Designing an antibody against an ArsR family regulator

The target is an ArsR family transcriptional regulator from Alteraurantiacibacter, possibly a single domain of the full protein.

Target sequence: MNESLDPKLDQAFAALSDPTRRAILRQLARGEASVGEIALHHPISQPAISRHLKVLEEAGLVETVRSAQARPRRLRPDGMVRAQRFLDEMAAYWPDRFDRLGQFLEQERDHK

The binder is an antibody Fv, with its heavy and light chains each numbered sequentially from their first residue.

Starting design: VH: QVQLQQSGAELVKPGASVKLSCKASGYTSTDYGMYWVKQRPGQGLEWIGEIIVDFGIINFNEKFKSKATLTVDKSSSTAYMQLSSLTSEDSAVYYCTRNDEKLYWGQGTLVTVSA VL: DIQMTQSPASLSVSVGETVTITCRASENINYDLAWYQQKQGKSPQLLVYAAKKLEDGVPSRFSGSGSGTQYSLKINSLQSEDFGSYYCQHGDEDPKTFGGGTKLEIK

Backbone model:
């Protein structure tokens, strides 16, 4: 109804709108990693990686695991839910149109 | 090419405040992230804090939390750092830096606190 | 806060020598270490990031190494333009502290 009242959804899409941040998310999908370990796989400095991770954490997509002497980052298990729900809602229009076409074709076969 | 242009040198009295500026140009990022570094003569570098205004992120080294205030004017692409209640310990060169794809540094602003 | 202990504080060396500067973190920083060079009157410049990756345009005589809490910057066959100050910095968590610096002077 009023999407302007969902700042967390805005943050999620803003965080996803950067190719470096999307690459970081793909890496973290394979396992948790520290800022320095992430920087080993990207052609940008670790201060820039640290900034991207702060943005991803603020958007609720990534979290820091503090255990023992390590501070790896990992995907939050529920970080994508809000954005995914919005995308699923929009996608319903296209499957519904194909479903109506399919029902029409089934009805044509039944008259014969 | 990214450029960070800082404001000119400041000569100020103890107890005053000063507002330093850092204008960014020539970059493609829209998040306007900026962090600040202090360097006293004959001493090393100190990280002061960071602002990423589009995401509401402001972080400080605890040492500077009551000393420095960080803001950004997005319309002019200018970051500001205000230093309050100045003492001789605040006499230093202050750098702004931007951590985009590359790390960019301003030219530094000399602040001198003198009676 | 993670403290960075950098040594030596200063070196007086000749052109052509090999120099090693060390930086020890009070906690494991997992390669999250950068090295900067600062020439007198200039802003710092990034040399090495992720402990061992050279920034574009940095000569191959510079190399970074280390893991965990112990890191080093090595300068092989020192050149006259390499004199200045060197700093390490971690970025694993805030504050992103620097080492105390190493002043590299001509003998």
């Amino acid at each position: 109804m009023n999407e302007s009242l969902d700042p967390k959804l805005d943050q999620a899409f803003a965080a996803l709108s950067d190719p470096t941040r999307r690459a970081i998310l793909r890496q973290l999908a394979r396992g948790e990693a520290s800022v320095g370990e992430i920087a080993l796989h990207h052609p940008i400095s670790q201060p820039a990686i640290s900034r991207h991770l702060k943005v991803l954490e603020e958007a609720g997509l990534v979290e820091t695991v503090r255990s023992a002497q390590a501070r790896p980052r990992r995907l939050r298990p529920d970080g994508m839910v809000r954005a995914q729900r919005f995308l699923d809602e929009m996608a319903a229009y296209w499957p519904d149109r194909f479903d109506r076409l399919g029902q029409f074709l089934e009805q044509e076969r039944d008259h014969k | 090419q990214v450029q960070l242009q800082q404001s000119g040198a400041e000569l100020v009295k103890p107890g005053a405040s000063v507002k330093l500026s850092c204008k960014a140009s020539g970059y493609t990022s829209t998040d306007y992230g900026m962090y600040w570094v202090k360097q006293r003569p004959g001493q090393g570098l100190e990280w002061i804090g960071e602002i990423i205004v589009d995401f509401g992120i402001i972080n400080f080294n605890e040492k500077f939390k009551s000393k420095a205030t960080l803001t950004v004017d997005k319309s002019s692409s200018t970051a500001y750092m205000q230093l309050s209640s100045l003492t001789s310990e605040d006499s230093a060169v202050y750098y702004c830096t931007r951590n985009d794809e590359k790390l960019y540094w301003g030219q530094g602003t000399l602040v001198t606190v003198s009676a | 806060d993670i403290q960075m202990t950098q040594s030596p504080a200063s070196l007086s060396v000749s052109v052509g020598e090999t120099v090693t500067i060390t930086c020890r973190a009070s906690e494991n920083i997992n390669y999250d270490l950068a090295w900067y060079q600062q020439k007198q009157g200039k802003s710092p410049q990034l040399l090495v990031y992720a402990a061992k990756k050279l920034e574009d345009g940095v000569p191959s005589r510079f190399s970074g190494s280390g893991s965990g809490t112990q890191y080093s910057l090595k300068i092989n066959s020192l050149q006259s333009e390499d004199f200045g100050s060197y700093y390490c910095q971690h970025g694993d968590e805030d504050p992103k502290t620097f080492g105390g610096g190493t002043k590299l002077e001509i003998k």

The site centers on the target helix running from Q46 to A59, and takes in a neighboring helix carrying G36 and L40, the loop leading to R71 and R73, and residues near the N-terminus. Every structure and binding outcome here is a computer prediction, and none has been measured. Each design is built on the current lead and compared with it, beginning with the starting sequence.

1. What happens when heavy-chain D31A in CDR-H1 is combined with light-chain E93K in CDR-L3? The design is predicted to bind far worse. In the current lead, heavy-chain D31 forms a salt bridge with target R51, and light-chain E93 forms one with target R71. Alanine removes a negative charge and lysine reverses another, and the model can no longer place the antibody reliably. Lost attraction to the arginines is a plausible cause, but neither substitution can be blamed individually, and both are dropped.

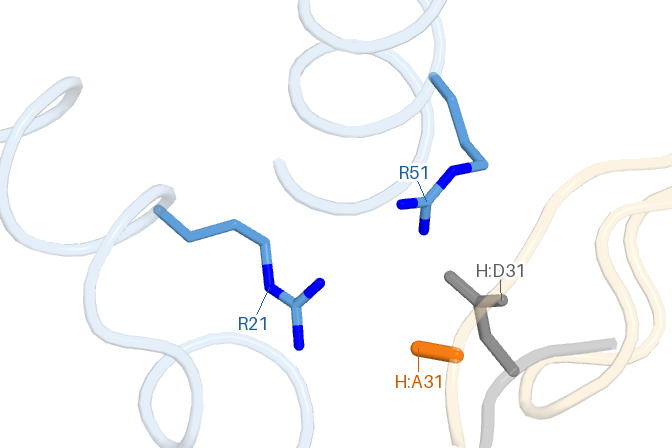
Heavy-chain D31A is shown with target R21 and R51, with the old side chain gray, the new one orange and target residues blue. Each close-up shows one of several predicted models, with close polar atoms joined by dashes; some don't hold up in repeat predictions, and the text doesn't count them.

2. How does light-chain E27W, in CDR-L1, fare? It is predicted to be harmless. The glutamate's salt bridge with target R71 gives way to tryptophan resting against target A68 and R71. A broad ring can lie along an arginine side chain, which may make up for the lost charge pair. With no gain, the current lead keeps E27.

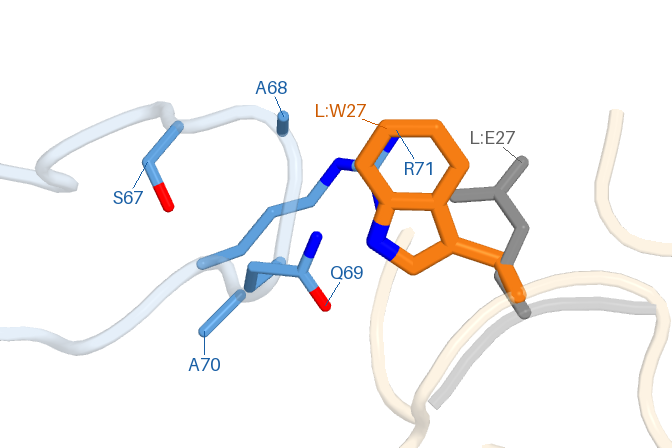
Light-chain E27W is shown beside the target loop from S67 to R71.

3. What about light-chain Y31L, further along CDR-L1? Predicted binding is about the same. Leucine touches target G36 and L40 just as tyrosine does, although the neighboring light-chain D32 loses its contact with G36. This patch seems content with a nonpolar surface, whether aromatic or aliphatic. The tyrosine stays.

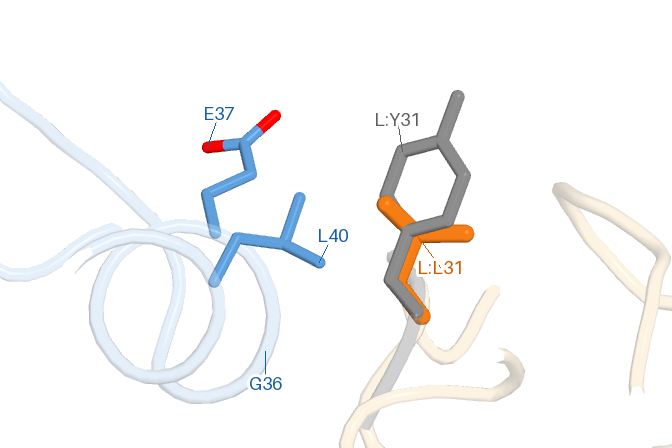
Light-chain Y31L is shown with target G36, E37 and L40.

4. What does light-chain D32H do at the next position? It makes a far poorer predicted binder. The aspartate nestles against target V35, G36 and Q46, whereas the histidine variant has no dependable docked arrangement. Glycine lets a partner come very close to a helix backbone, so the ring may be too large for the space, though there are no new contacts to confirm this. The substitution is discarded.

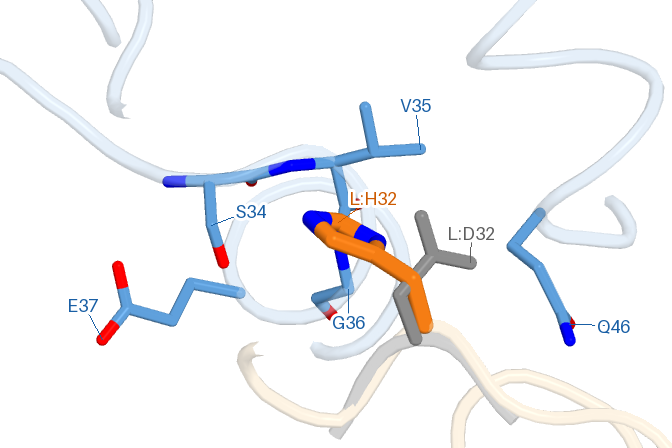
Light-chain D32H is overlaid on the earlier design's pose, near target V35, G36 and Q46.

5. What comes of shortening an acid in CDR-H3, with heavy-chain E101D? The design is predicted to bind about as well as the current lead. Aspartate preserves the contact with target I44, and its backbone forms a hydrogen bond with the backbone of target S45. The charge is unchanged, and the added bond brings no evident benefit, so E101 remains.

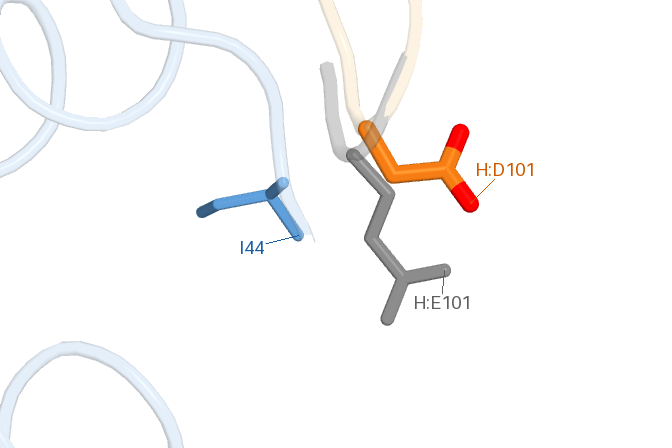
Heavy-chain E101D is shown next to target I44.

6. How does light-chain D32S compare? It is predicted to bind better. Where aspartate presses against target V35, G36 and Q46, serine makes a hydrogen bond to the backbone of G36. Nearby, light-chain N30 gains a hydrogen bond to target E37, and light-chain Y31 comes into contact with the same residue. A small, neutral hydroxyl probably lets CDR-L1 settle against this helix, and removing an acid near E37 may also help. This design becomes the current lead.

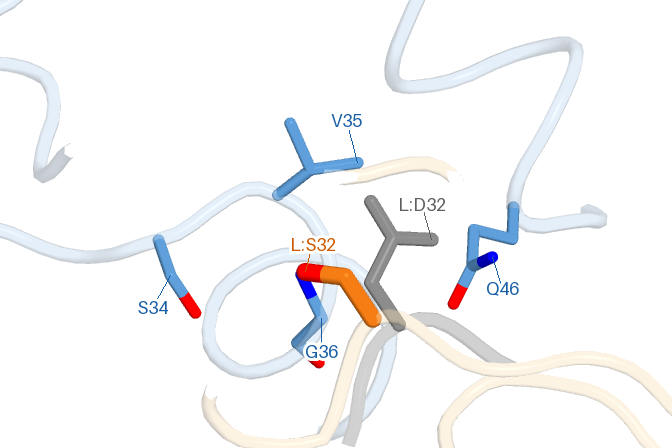
Light-chain D32S is shown with target S34, V35, G36 and Q46.

7. What is the effect of light-chain D92A, in CDR-L3? It is predicted to be very harmful. The aspartate lies against target R71 and forms a salt bridge with it, while also making a backbone hydrogen bond with target R73. With alanine, no trustworthy complex emerges. Because this is a lone substitution, it points to the aspartate side chain as an anchor for the target's arginine-rich loop. D92 is retained.

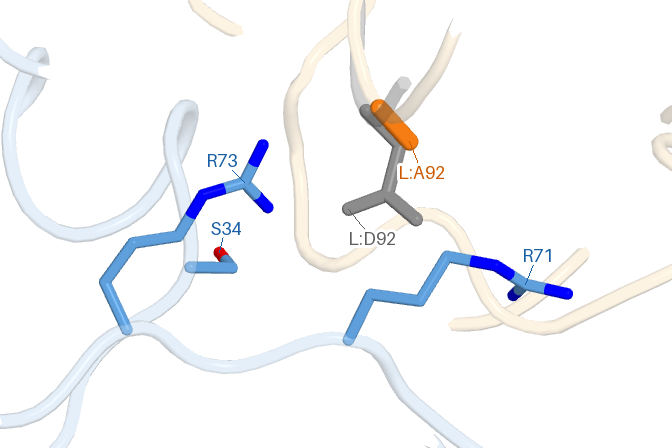
Light-chain D92A is overlaid on the earlier design's pose, near target S34, R71 and R73.

8. Suppose heavy-chain N99D, in CDR-H3, accompanies light-chain S32D: what then? Together they are predicted to be neutral. Heavy-chain D99 turns the asparagine's hydrogen bond with target R51 into a salt bridge and adds contact with target A48. Light-chain D32 returns to target V35, G36 and Q46, hydrogen bonding with Q46, while light-chain N30 loses its bond to target E37. Since S32D undoes an earlier improvement, the tie suggests that N99D supplies an offsetting gain. The current lead is unchanged.

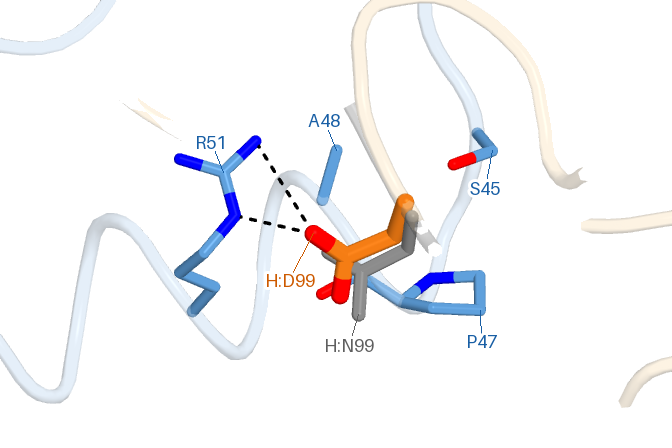
Heavy-chain N99D is shown with target S45, P47, A48 and R51.

9. Where does heavy-chain D31R with light-chain S32T leave us? Predicted binding is again essentially level. Heavy-chain D31 gives up its salt bridges to target R21 and R51, but the arginine finds other partners in target D18 and the backbone of target S17. Light-chain T32 keeps the hydrogen bond to the target G36 backbone and also touches V35. Mixed charges on the target may explain how a charge reversal is accommodated, although opposing effects of the substitutions could be cancelling. Neither is carried forward.

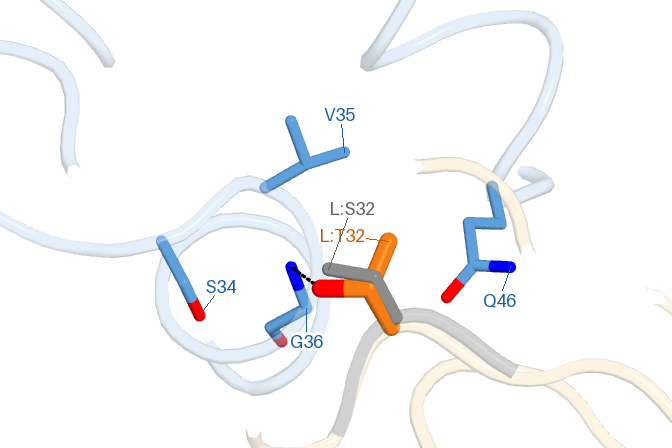
Light-chain S32T is shown with target S34, V35, G36 and Q46.

10. And heavy-chain D31N together with light-chain D92P? This design is a poorer predicted binder. Heavy-chain N31 has a hydrogen bond to target R51 in place of the salt bridges. Light-chain P92 touches target V35 but lacks the aspartate's links to R71 and R73, and light-chain E93 shifts its salt bridge from R71 to R73. Weaker charge pairing is a likely cause, though its share at each position is unknown. The contacts do not clearly explain why this pair costs less than D92A alone. Both substitutions are set aside.

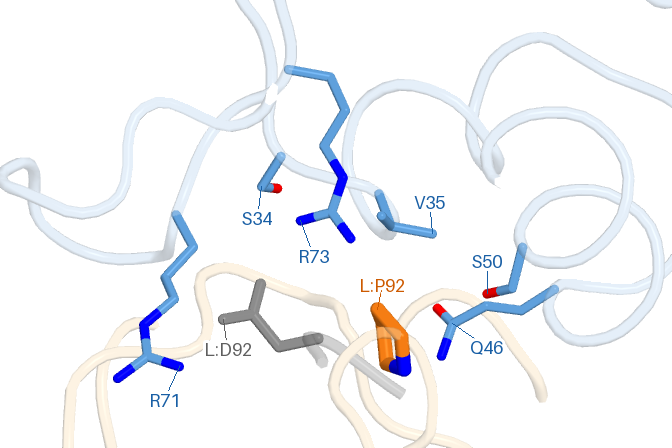
Light-chain D92P is shown with target V35, R71, R73 and nearby residues.

11. What do heavy-chain I57W, in CDR-H2, and light-chain Y31H do as a pair? They are predicted to be harmful. Heavy-chain W57 still meets target V55 and E58 but loses K54, which heavy-chain N59 now touches. Light-chain H31 keeps target G36 and lets go of E37 and L40. Tyrosine and leucine both reach L40, so the more polar histidine may cover that patch poorly, but the bulky tryptophan could equally be responsible. The current lead stands.

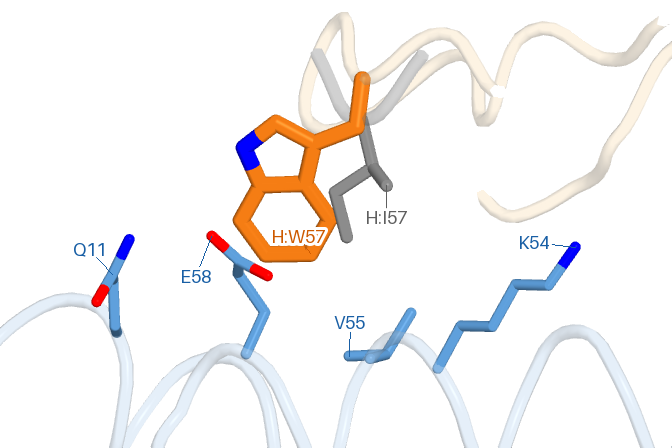
Heavy-chain I57W is shown with target Q11, K54, V55 and E58.

12. What if heavy-chain N99D is paired with light-chain K96Y, in CDR-L3? The result is a better predicted binder. Heavy-chain D99 again forms a salt bridge with target R51 and touches A48. Light-chain K96 hydrogen bonds to target S50 but sits close to the like-charged target K54; tyrosine gives up that bond and lies against K54 instead. Adding attraction and relieving repulsion should both suit this basic helix, though the credit cannot be divided between them. Both substitutions enter the current lead.

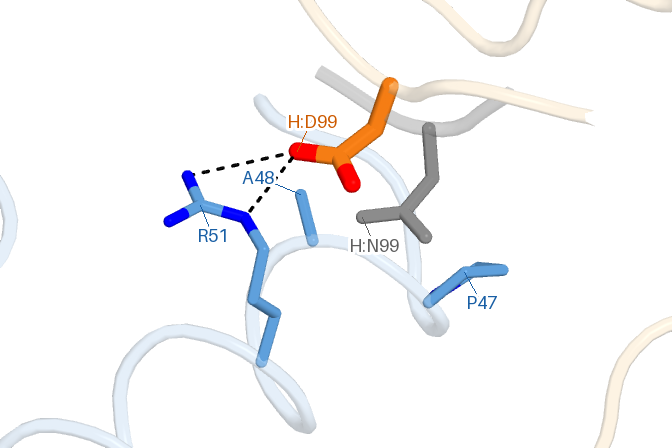
Heavy-chain N99D is shown with target P47, A48 and R51.

13. How does heavy-chain E101D behave in this new background? It is predicted to be harmless, with no advantage. Here neither glutamate nor aspartate holds a consistent contact with the target. Small shifts appear in CDR-L1, where light-chain N28 meets target Q69 and light-chain Y31 replaces N30 against target E37. The length of this acid seems to matter little, and E101 is kept.

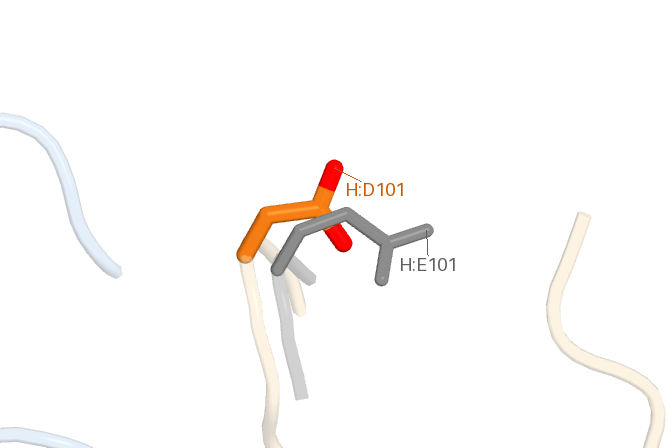
Heavy-chain E101D is shown with no target residue close enough to be drawn.

14. What follows from heavy-chain D54L, in CDR-H2? The design is predicted to bind better. The aspartate has no lasting partner on the target, whereas leucine reaches target V55. The loop redistributes its contacts: heavy-chain I52 trades target V55 for K54, heavy-chain F55 gains target Q11 and E58, and heavy-chain I57 leaves target K54 and V55. Covering a valine with a nonpolar side chain probably suits this spot better than leaving an unpaired charge nearby. L54 joins the current lead.

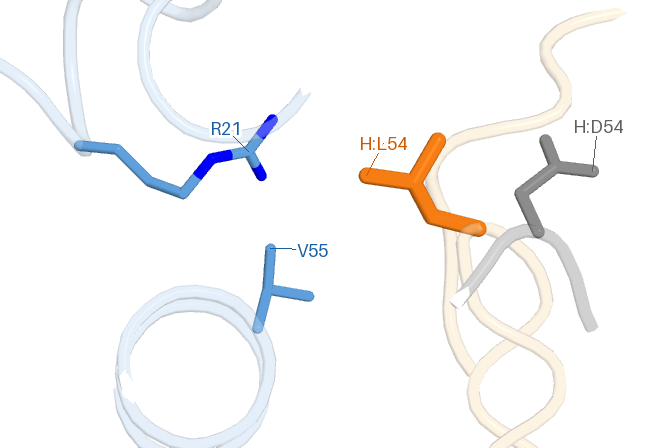
Heavy-chain D54L is shown with target R21 and V55.

15. What does light-chain S32H do here? It is predicted to bind far worse. Serine in the current lead hydrogen bonds to target Q46. Histidine lies against target V35, G36 and Q46 and has a backbone hydrogen bond with Q46, but the rest of CDR-L1 suffers: light-chain N28 loses its bond to target Q69, N30 its backbone bond to target S34, and Y31 its contact with target G36. The ring appears to wedge the loop away, consistent with this position accepting the smaller serine, threonine and aspartate. Serine stays.

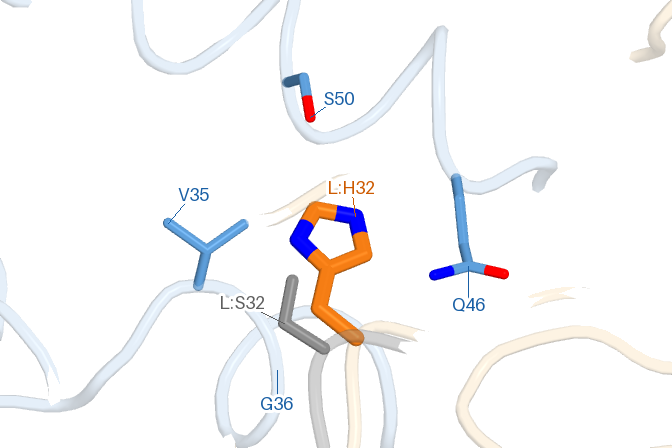
Light-chain S32H is shown with target V35, G36, Q46 and S50.

The best design overall is design 14, which carries heavy-chain D54L and N99D with light-chain D32S and K96Y. It is predicted to bind far better than the starting antibody, and its interface is modelled with confidence.

Final design: VH: QVQLQQSGAELVKPGASVKLSCKASGYTSTDYGMYWVKQRPGQGLEWIGEIIVLFGIINFNEKFKSKATLTVDKSSSTAYMQLSSLTSEDSAVYYCTRDDEKLYWGQGTLVTVSA VL: DIQMTQSPASLSVSVGETVTITCRASENINYSLAWYQQKQGKSPQLLVYAAKKLEDGVPSRFSGSGSGTQYSLKINSLQSEDFGSYYCQHGDEDPYTFGGGTKLEIK

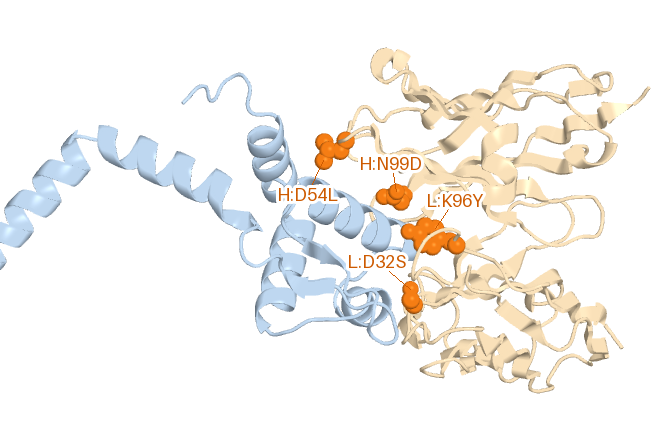
The whole final complex is shown with the target pale blue, the binder pale orange and the side chains that differ from the start as orange spheres.

So what does this target want from a binder? The predictions favor acids facing its basic residues. The clearest case is light-chain D92 against target R71, supported by light-chain E93. Heavy-chain D31 and D99 pair with target R51, and heavy-chain E50 and light-chain D94 pair with target K54, although these last two positions are untested. Beside K54, a neutral tyrosine at light-chain 96 is favored in combination with heavy-chain D99.

Elsewhere, the predictions favor nonpolar cover and a close fit: leucine at heavy-chain 54 against target V55, alongside heavy-chain F55; tyrosine or leucine at light-chain 31 over target G36 and L40; and a small hydroxyl side chain, preferably serine, at light-chain 32. Light-chain 27 tolerates tryptophan, and heavy-chain 101 takes either acid. The predictions argue most firmly against histidine at light-chain 32 and against removing the acid at light-chain 92. On the weaker evidence of paired substitutions, they also discourage lysine at light-chain 93, alanine or asparagine at heavy-chain 31, and the combination of heavy-chain W57 with light-chain H31.